The most distinctive residue at this site on Ferredoxin 4, from Parabasalia, is a cysteine set among glycines in an exposed loop. Next to that loop lies an acidic stretch that runs into a short helix. The starting design is a 93-residue helical minibinder, rich in arginine and lysine.

Target sequence: MLCSVSNYRFFKLTVVTKAGEKVPINFNDGQTLFDAVSGTKAEGLQGKCGGSQVCGECHCKIPQNLYVVPDDDEKELLASGQDVTPTSRLACNLALNSKFDGATIEMTH

Starting binder: PRELRRAYRRLSKSKKYRANAVIMLFRLARRRGYSRRKVMRKVRRVARLWRKRGFSRYADALVRGAEYALRHYSSRRRAAIELLRYMIRLLQQ

Computed backbone of the complex, before any changes:
């Protein structure tokens, strides 16, 4: 019931910028990380193509236990990227869920 | 072209990002040697993402504009320039 505010699915994660700054991010289930960082100090994660998945600039590193193999289009962009790791993802294609609550995600730029 | 750069600079930040998607898509296509079919597949993917963000008018224009440009111009570079010109004019409205 009621203790539940059923329309509130606010979870929290931390984005660490290249400079080491820890930026708290509130998000809802199903939101992409790209959208969740809008208006925050981590907005630089969004890159310059507006989430159109043609640039690969929204590159981030996520905890291994949250990693899911990305689709072929994302793999193609990552394969040509710099400093790619086994847990690299593109924020514009990374759908968040409750498992990301409390997670730390690192920007690569 | 100089007039295109001027028009681009006058766009709002959000509109610049949509113009950037066109520029970066064709840059990627040239670098990776995409066939016309693959370019159109990427265009349609971009359009789907734009529709989810409430930009359906621009998404429709992008698909039709790219289809026309790729059919009309044999040069990929020329097709990209003409598509970008069309899209920037639409974004200026």
């Amino acid at each position: 019931m009621l203790c539940s505010v059923s329309n509130y699915r606010f979870f929290k994660l931390t984005v660490v910028t290249k400079a080491g700054e820890k930026v708290p991010i509130n998000f809802n289930d199903g939101q992409t990380l790209f959208d969740a960082v809008s208006g925050t100090k981590a907005e630089g994660l969004q890159g310059k193509c507006g989430g159109s998945q043609v640039c690969g600039e929204c590159h981030c590193k996520i905890p291994q236990n949250l990693y899911v193999v990305p689709d072929d289009d994302e793999k193609e962009l990552l394969a040509s990227g710099q400093d790619v790791t086994p847990t690299s993802r593109l924020a514009c294609n990374l759908a968040l869920n409750s498992k990301f609550d409390g997670a730390t995600i690192e920007m690569t730029h | 072209p100089r007039e295109l750069r001027r028009a681009y600079r006058r766009l709002s930040k959000s509109k610049k990002y949509r113009a950037n998607a066109v520029i970066m898509l064709f840059r990627l296509a040239r670098r990776r040697g995409y066939s016309r079919r693959k370019v159109m597949r990427k265009v349609r993917r971009v359009a789907r993402l734009w529709r989810k963000r409430g930009f359906s008018r621009y998404a429709d224009a992008l698909v039709r504009g790219a289809e026309y440009a790729l059919r009309h111009y044999s040069s990929r570079r020329r097709a990209a320039i003409e598509l970008l010109r069309y899209m920037i004019r639409l974004l200026q409205q």

Every structure and outcome here is a computational prediction, and none has been measured.

The cysteine is the target's C49, in the loop that runs from G47 to E57, and the acidic stretch holds its D71, D73 and E76. The binder meets both regions with helices 2 and 3. Mutations always refer to the binder, and each design is compared with the baseline, meaning the best design up to that point.

## Design 1: R53F

The R53F mutation leaves predicted affinity for the target about where it was. The binder's R53, on helix 3, lies against the target's F34, forms a salt bridge with its D35 and hydrogen bonds to the backbone of its G50. Phenylalanine gives all that up and rests on the target's G51. Glycine leaves the backbone exposed to a flat ring, which may make up for the lost polar contacts. The baseline is unchanged.

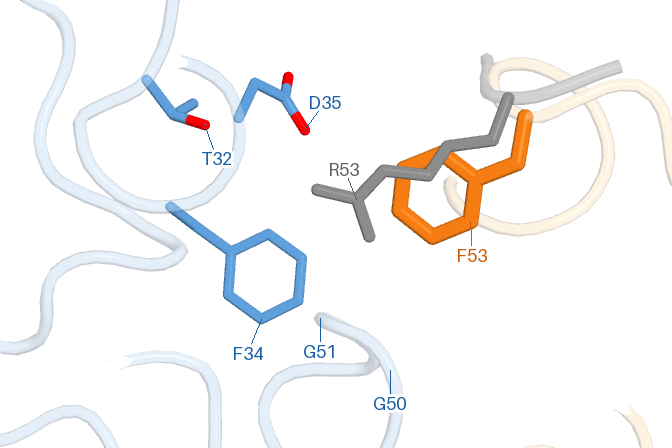
R53F near the target's F34, D35, G50 and G51, with the old side chain in gray, the new one in orange and target residues in blue. Only one of the repeated predictions is pictured each time, with dashes for its possible hydrogen bonds; the text goes by what most predictions agree on, which may be fewer bonds.

## Design 2: A21M/K38V/R45T/L49W

Under A21M/K38V/R45T/L49W, predicted binding is far worse, and the model cannot place the binder with confidence. In the baseline, the binder's K38 pairs with the target's E76, and R45 with the target's D71 and D73. Valine and threonine cannot form those salt bridges. The binder's A21 and L49 both sit by the target's S52, where larger side chains might crowd the loop. Any of these could contribute, and none is kept.

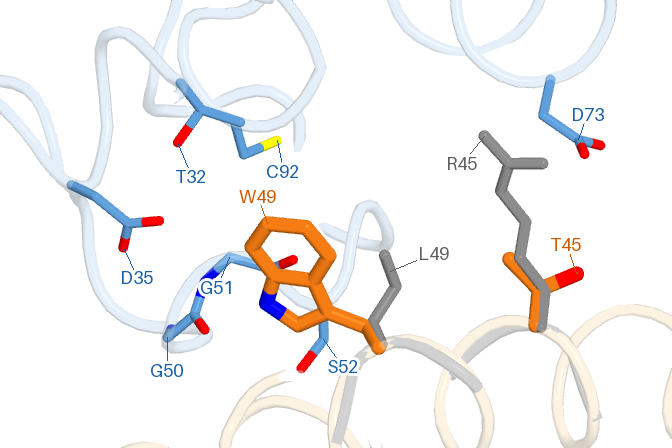
L49W and R45T, with the variant laid onto the earlier pose, near the target's G50, G51, S52 and D73.

## Design 3: M24Y

The prediction for M24Y places it above the baseline. Methionine at this helix 2 position touches the target's C49, whereas tyrosine lies against the target's K48, V54 and C55. The binder's Y17 picks up C49, so the cysteine stays covered, although the binder's R53 loses its hydrogen bond to the target's G50. The broad ring probably helps by spanning both sides of the loop. This becomes the baseline.

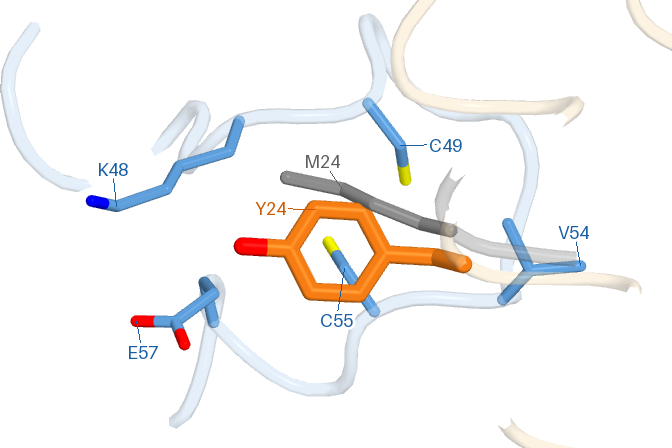
M24Y among the target's K48, C49, V54, C55 and E57.

## Design 4: R32L/R41V/R45H/V46R

For R32L/R41V/R45H/V46R, the expected consequence for complex formation is a large loss. The binder's L32 still touches the target's E76 but has no charge to pair with it. V41 loses a salt bridge to the target's D73, and H45 keeps only a hydrogen bond to D73 from the network that R45 made.

The binder's new R46 does reach D73, and it hydrogen bonds to the backbone of the target's S52 and Q53. It seems this cannot make up for removing three arginines from the acidic patch, though the mutations are not tested separately. The baseline stands.

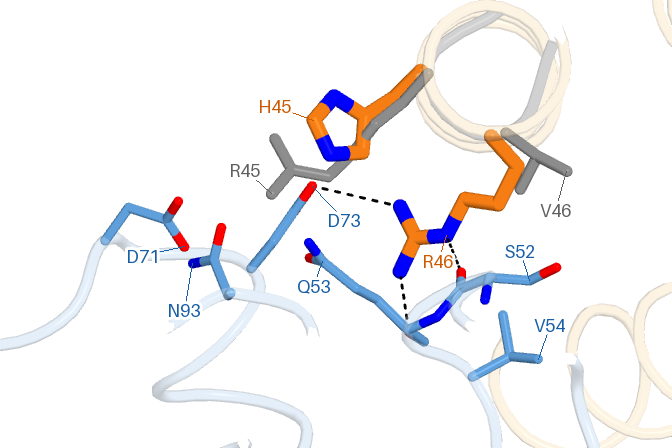
V46R and R45H near the target's S52, Q53, V54, D71 and D73.

## Design 5: A7L/A19V/K38R/R53F

A7L/A19V/K38R/R53F improves predicted binding. In this baseline the binder's K38 only grazes the target's E76, and the longer arginine makes a salt bridge with it. F53 again settles on the target's G51, while positions 7 and 19, in helices 1 and 2, make no lasting target contact before or after. The binder's K42 also gains contact with the target's V54, and V46 eases away from the target's S52.

The salt bridge is a tempting explanation, since R53F alone was neutral on the starting design, but nothing isolates K38R. All four mutations go into the new baseline.

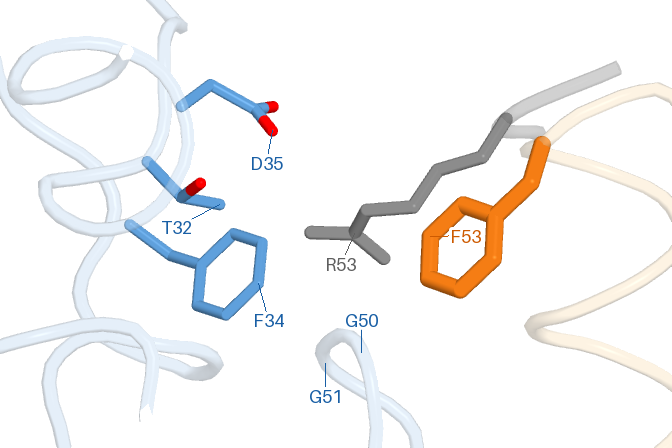
R53F near the target's T32, F34, D35, G50 and G51.

## Design 6: W50N

The computed change in binding for W50N is a large decrease. The binder's W50, on helix 3, hydrogen bonds to the target's S52. Asparagine can form hydrogen bonds too, but it is much shorter and makes no lasting contact here. The binder's K42 also leaves the target's V54, while R32 gains a hydrogen bond to the backbone of the target's E76. Tryptophan probably supplies both the reach to S52 and bulk that supports this face of the binder, and it stays.

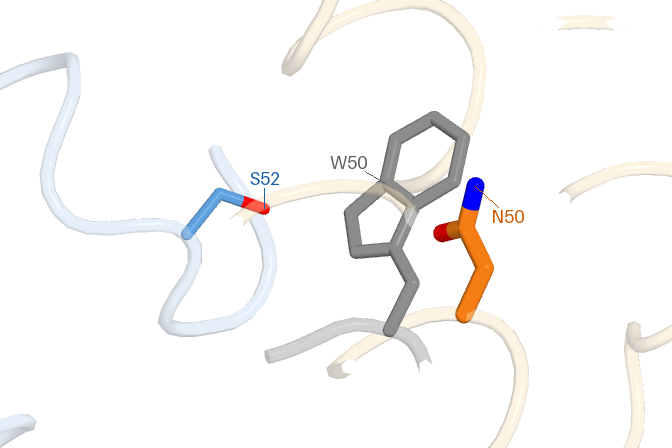
W50N beside the target's S52.

## Design 7: K52R

The K52R mutation has little effect on predicted affinity. Although position 52 is on helix 3, neither lysine nor arginine holds a contact with the target from there. The swap also preserves the charge, so a neutral result is unsurprising. The baseline keeps lysine.

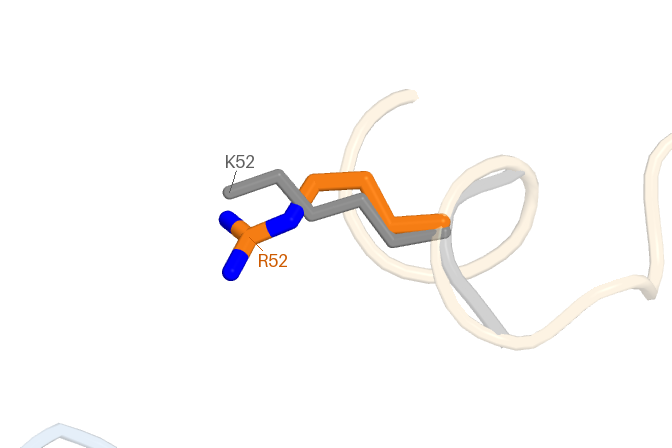
K52R, with no target residue close enough to draw.

## Design 8: P1S

Under P1S, modelled binding is better. This is the binder's first residue, and neither proline nor serine has a stable contact with the target, so the contacts do not explain the gain. S1 is carried into the baseline.

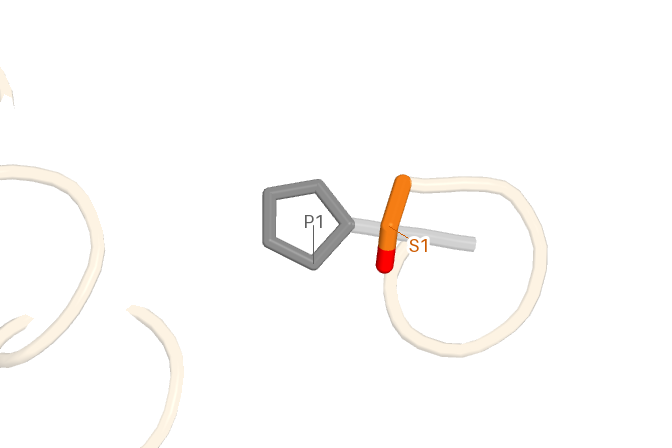
P1S, with no target residue near enough to show.

## Design 9: Y24L

Y24L comes out below the baseline in predicted binding. Leucine keeps the contact with the target's V54 but loses those with its K48 and C55. A hydrogen bond that the baseline makes between the binder's R31 and the target's S80 also disappears. Tyrosine has now outperformed both methionine and leucine, which suggests that the position needs the breadth of a ring as well as hydrophobic character. Y24 is retained.

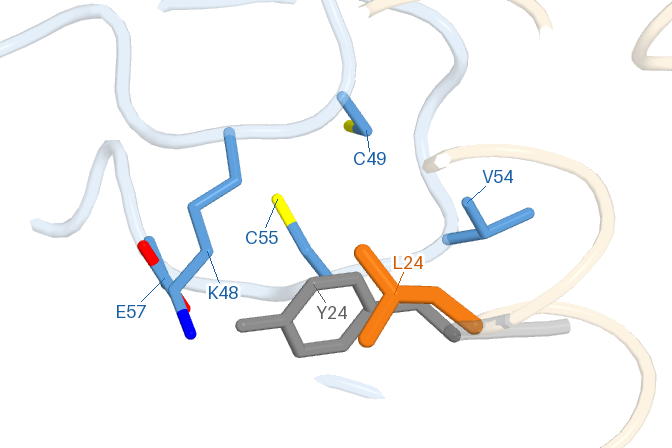
Y24L among the target's K48, C49, V54, C55 and E57.

## Design 10: Y17L/A21R/R32Y/K42Y

With Y17L/A21R/R32Y/K42Y, complex formation is expected to suffer badly, and no reliable binding arrangement emerges. The baseline's Y17 covers the target's K48, C49 and G50, and its A21 sits just off the same loop, perhaps with too little room for arginine. The binder's R32 and K42 both pair with the target's E76, and K42 also with D73, which uncharged tyrosines cannot do. Both regions of the interface change at once, so no single mutation can be blamed. The baseline stands.

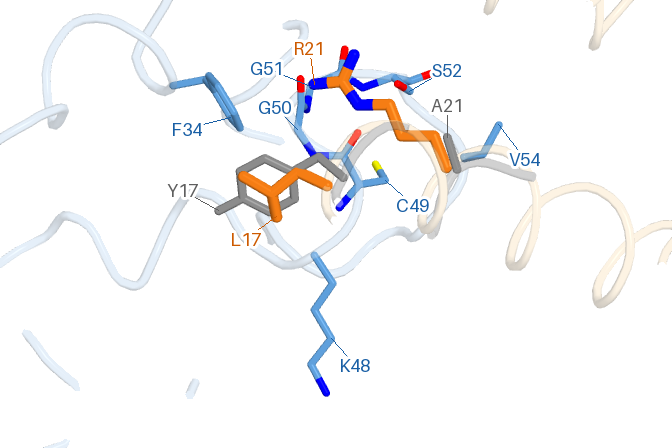
A21R and Y17L, with the variant laid onto the earlier pose, near the target's K48, C49, G50, S52 and V54.

## Design 11: F55Y

F55Y has essentially no effect on predicted binding. The residue sits in the binder's loop after helix 3, and the added hydroxyl finds no lasting partner on the target. The hydrogen bond from the binder's R31 to the target's S80 is lost here too, suggesting that it matters little by itself. The mutation is not kept.

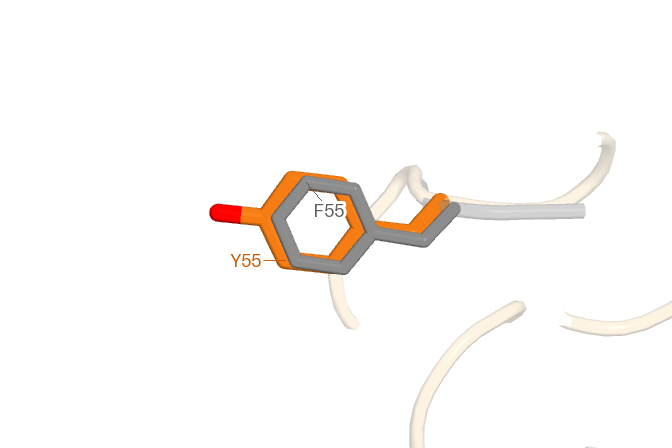
F55Y, with no target residue within drawing range.

## Design 12: R64E

For R64E, the model gives no appreciable change in binding. Position 64 is on helix 4, and neither side chain engages the target. That even a charge reversal is tolerated here suggests that the placement of positive charges matters more than a modest shift in the binder's net charge. The baseline keeps R64.

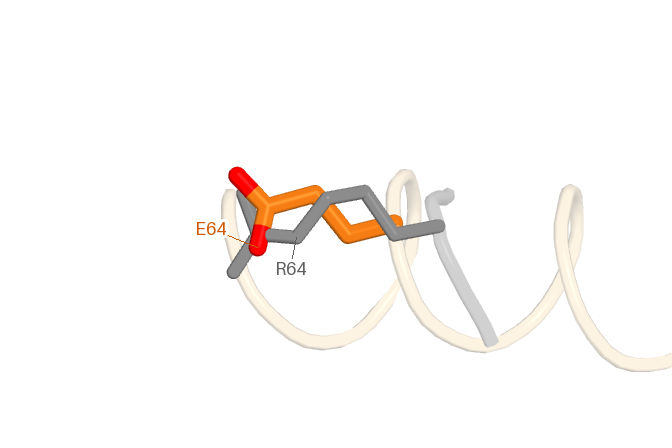
R64E, with no target residue close enough to appear.

## Design 13: F53T

The F53T mutation sharply reduces predicted affinity. The binder's F53 lies on the target's G51, and the short, branched threonine makes no lasting contact in its place. Arginine and phenylalanine were about equal at this position despite their different chemistry, so the likely requirement is a side chain large enough to reach the target. F53 stays.

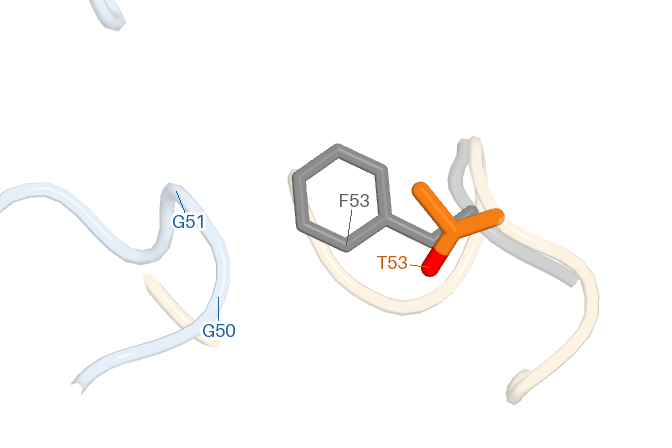
F53T beside the target's G50 and G51.

## Design 14: Y17R/R31E/R45V/V46I

Under Y17R/R31E/R45V/V46I, predicted binding is far worse, and the binder shifts on the target. Its R17 trades the target's K48, C49 and G50 for a salt bridge with the target's D35, and E31 loses the target's S80. V45 still touches the target's Q53 and D73 but makes none of arginine's polar bonds, while I46 sits more firmly against the target's S52 and V54.

The shift brings new contacts, including a salt bridge from the binder's R48 to D73. However, helix 2 loses its holds from N20, L25 and L28 on the target's K48, V54 and L77, respectively. The new arrangement appears to be a poor trade, and the baseline stands.

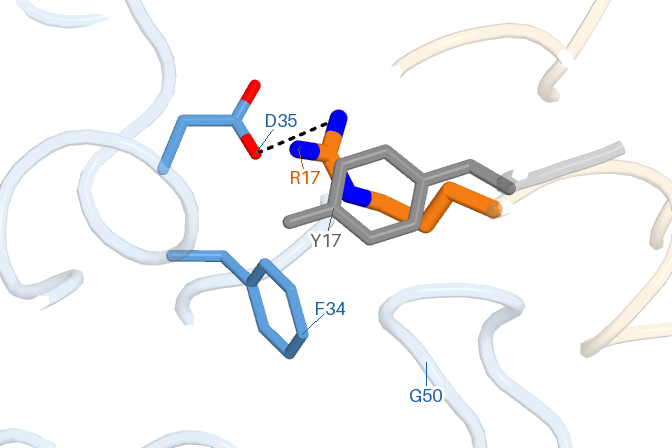
Y17R, with the old binder laid onto the new pose, near the target's F34, D35 and G50.

## Design 15: N20L/L28I/R32Y/R45V

The prediction for N20L/L28I/R32Y/R45V places it far below the baseline. Leucine at the binder's position 20 cannot make asparagine's hydrogen bond to the backbone of the target's K48. I28 preserves the contact with the target's L77. Y32 stays against the target's E76 and hydrogen bonds to its backbone, but the salt bridge is gone, and V45 no longer engages the target.

The binder's K42 also lets go of E76, and R31 of the target's S80. Weaker charge pairing is a plausible cause, though it cannot be separated from the other changes. None of these mutations is kept.

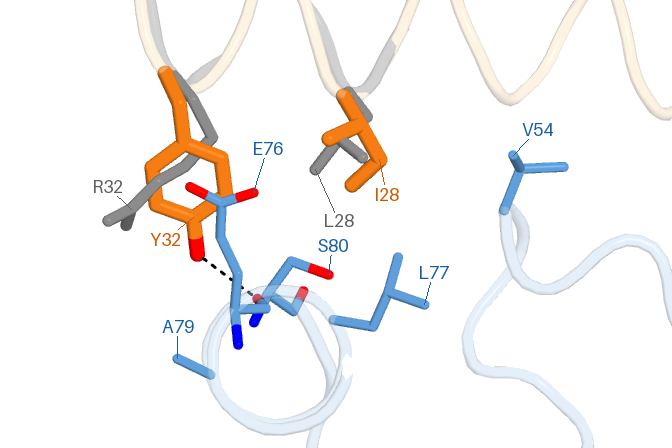
R32Y and L28I near the target's V54, E76, L77 and S80.

## Design 16: Y34R

For Y34R, the expected effect on complex formation is a loss. The binder's Y34, in the loop between helices 2 and 3, lies against the target's E76 and hydrogen bonds to it. Arginine makes a salt bridge instead, but elsewhere the binder's Y24, L25 and R31 lose the target's K48, V54 and S80, respectively.

E76 already pairs with the binder's R32, R38 and K42. Another positive charge may therefore add little, while the ring may help seat helix 2. Y34 remains.

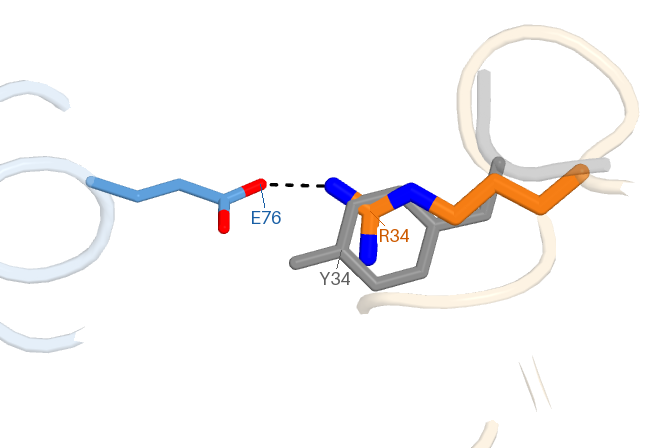
Y34R beside the target's E76.

## Design 17: R18Y

R18Y weakens predicted binding. The binder's R18, on helix 2, only brushes the target's C49 and G50, and tyrosine holds no contact there. The neighbouring Y17 also loses C49. The cost may be indirect, through how Y17 sits on the loop, since R18 has so little contact to lose. The baseline keeps R18.

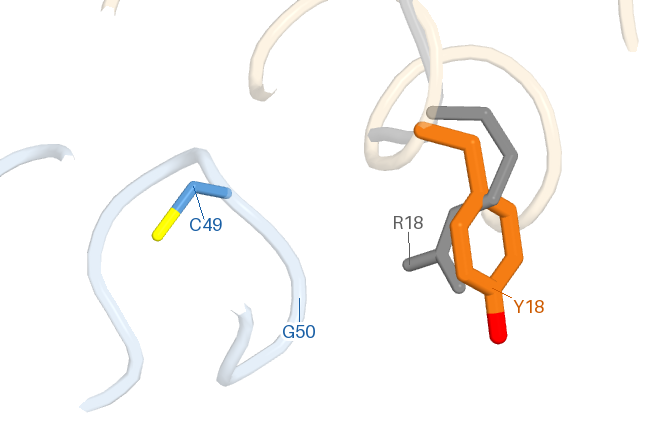
R18Y near the target's C49 and G50.

## Design 18: R18H/N20W/R32N/F53S

The computed change in binding for R18H/N20W/R32N/F53S is a large decrease. The binder's H18 and S53 make no lasting target contact. W20 leans on the target's K48 without the backbone hydrogen bond, and N32 touches the target's E76 without a salt bridge. The binder's Y17 again loses the target's C49, and K42 loses its pairing with E76. The result fits the single mutations R18Y and F53T, but the share of each change is unknown. The baseline stands.

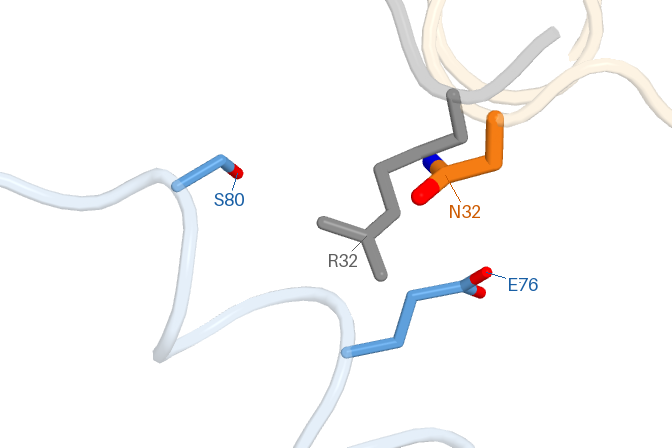
R32N near the target's E76 and S80.

## The resulting binder

The best design overall is design 8, which carries P1S/A7L/A19V/M24Y/K38R/R53F. Its predicted binding is far better than that of the starting design, and its interface is modelled with confidence.

Final binder: SRELRRLYRRLSKSKKYRVNAVIYLFRLARRRGYSRRRVMRKVRRVARLWRKFGFSRYADALVRGAEYALRHYSSRRRAAIELLRYMIRLLQQ

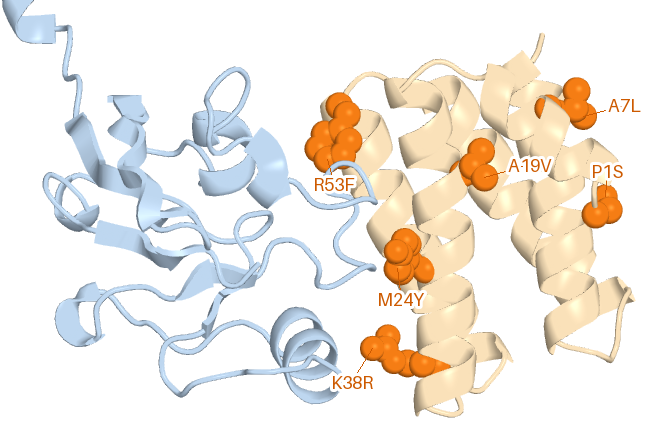
The whole final complex, with the target in pale blue, the binder in pale orange and the side chains that differ from the start as orange spheres.

## What this target wants from a binder

On the target's cysteine loop, the predictions favor large side chains, especially aromatic ones. The clearest cases are the binder's Y24 across the target's K48, V54 and C55, W50 reaching the target's S52, and position 53, where phenylalanine or arginine serves and threonine falls well short. The binder's Y17 covers C49, N20 hydrogen bonds to the K48 backbone, and L25, L28 and L49 add hydrophobic contact, though none of these is tested alone.

At the target's D71, D73 and E76, the predictions favor long, positive side chains at the binder's positions 32, 38, 42 and 45. That evidence comes from combined mutations, so it supports the group more firmly than any one member. At position 34, tyrosine is preferred over yet another arginine, and at position 18, arginine over tyrosine.

The changes to avoid are shrinking the binder's side chains at 24, 50 or 53 and stripping charge from the face that meets the acidic patch. Enlarging A21 also looks risky, although it is only tried alongside other mutations. Away from the interface, the swaps at 52, 55 and 64 make little predicted difference, and serine is favored at position 1 for reasons the contacts do not reveal.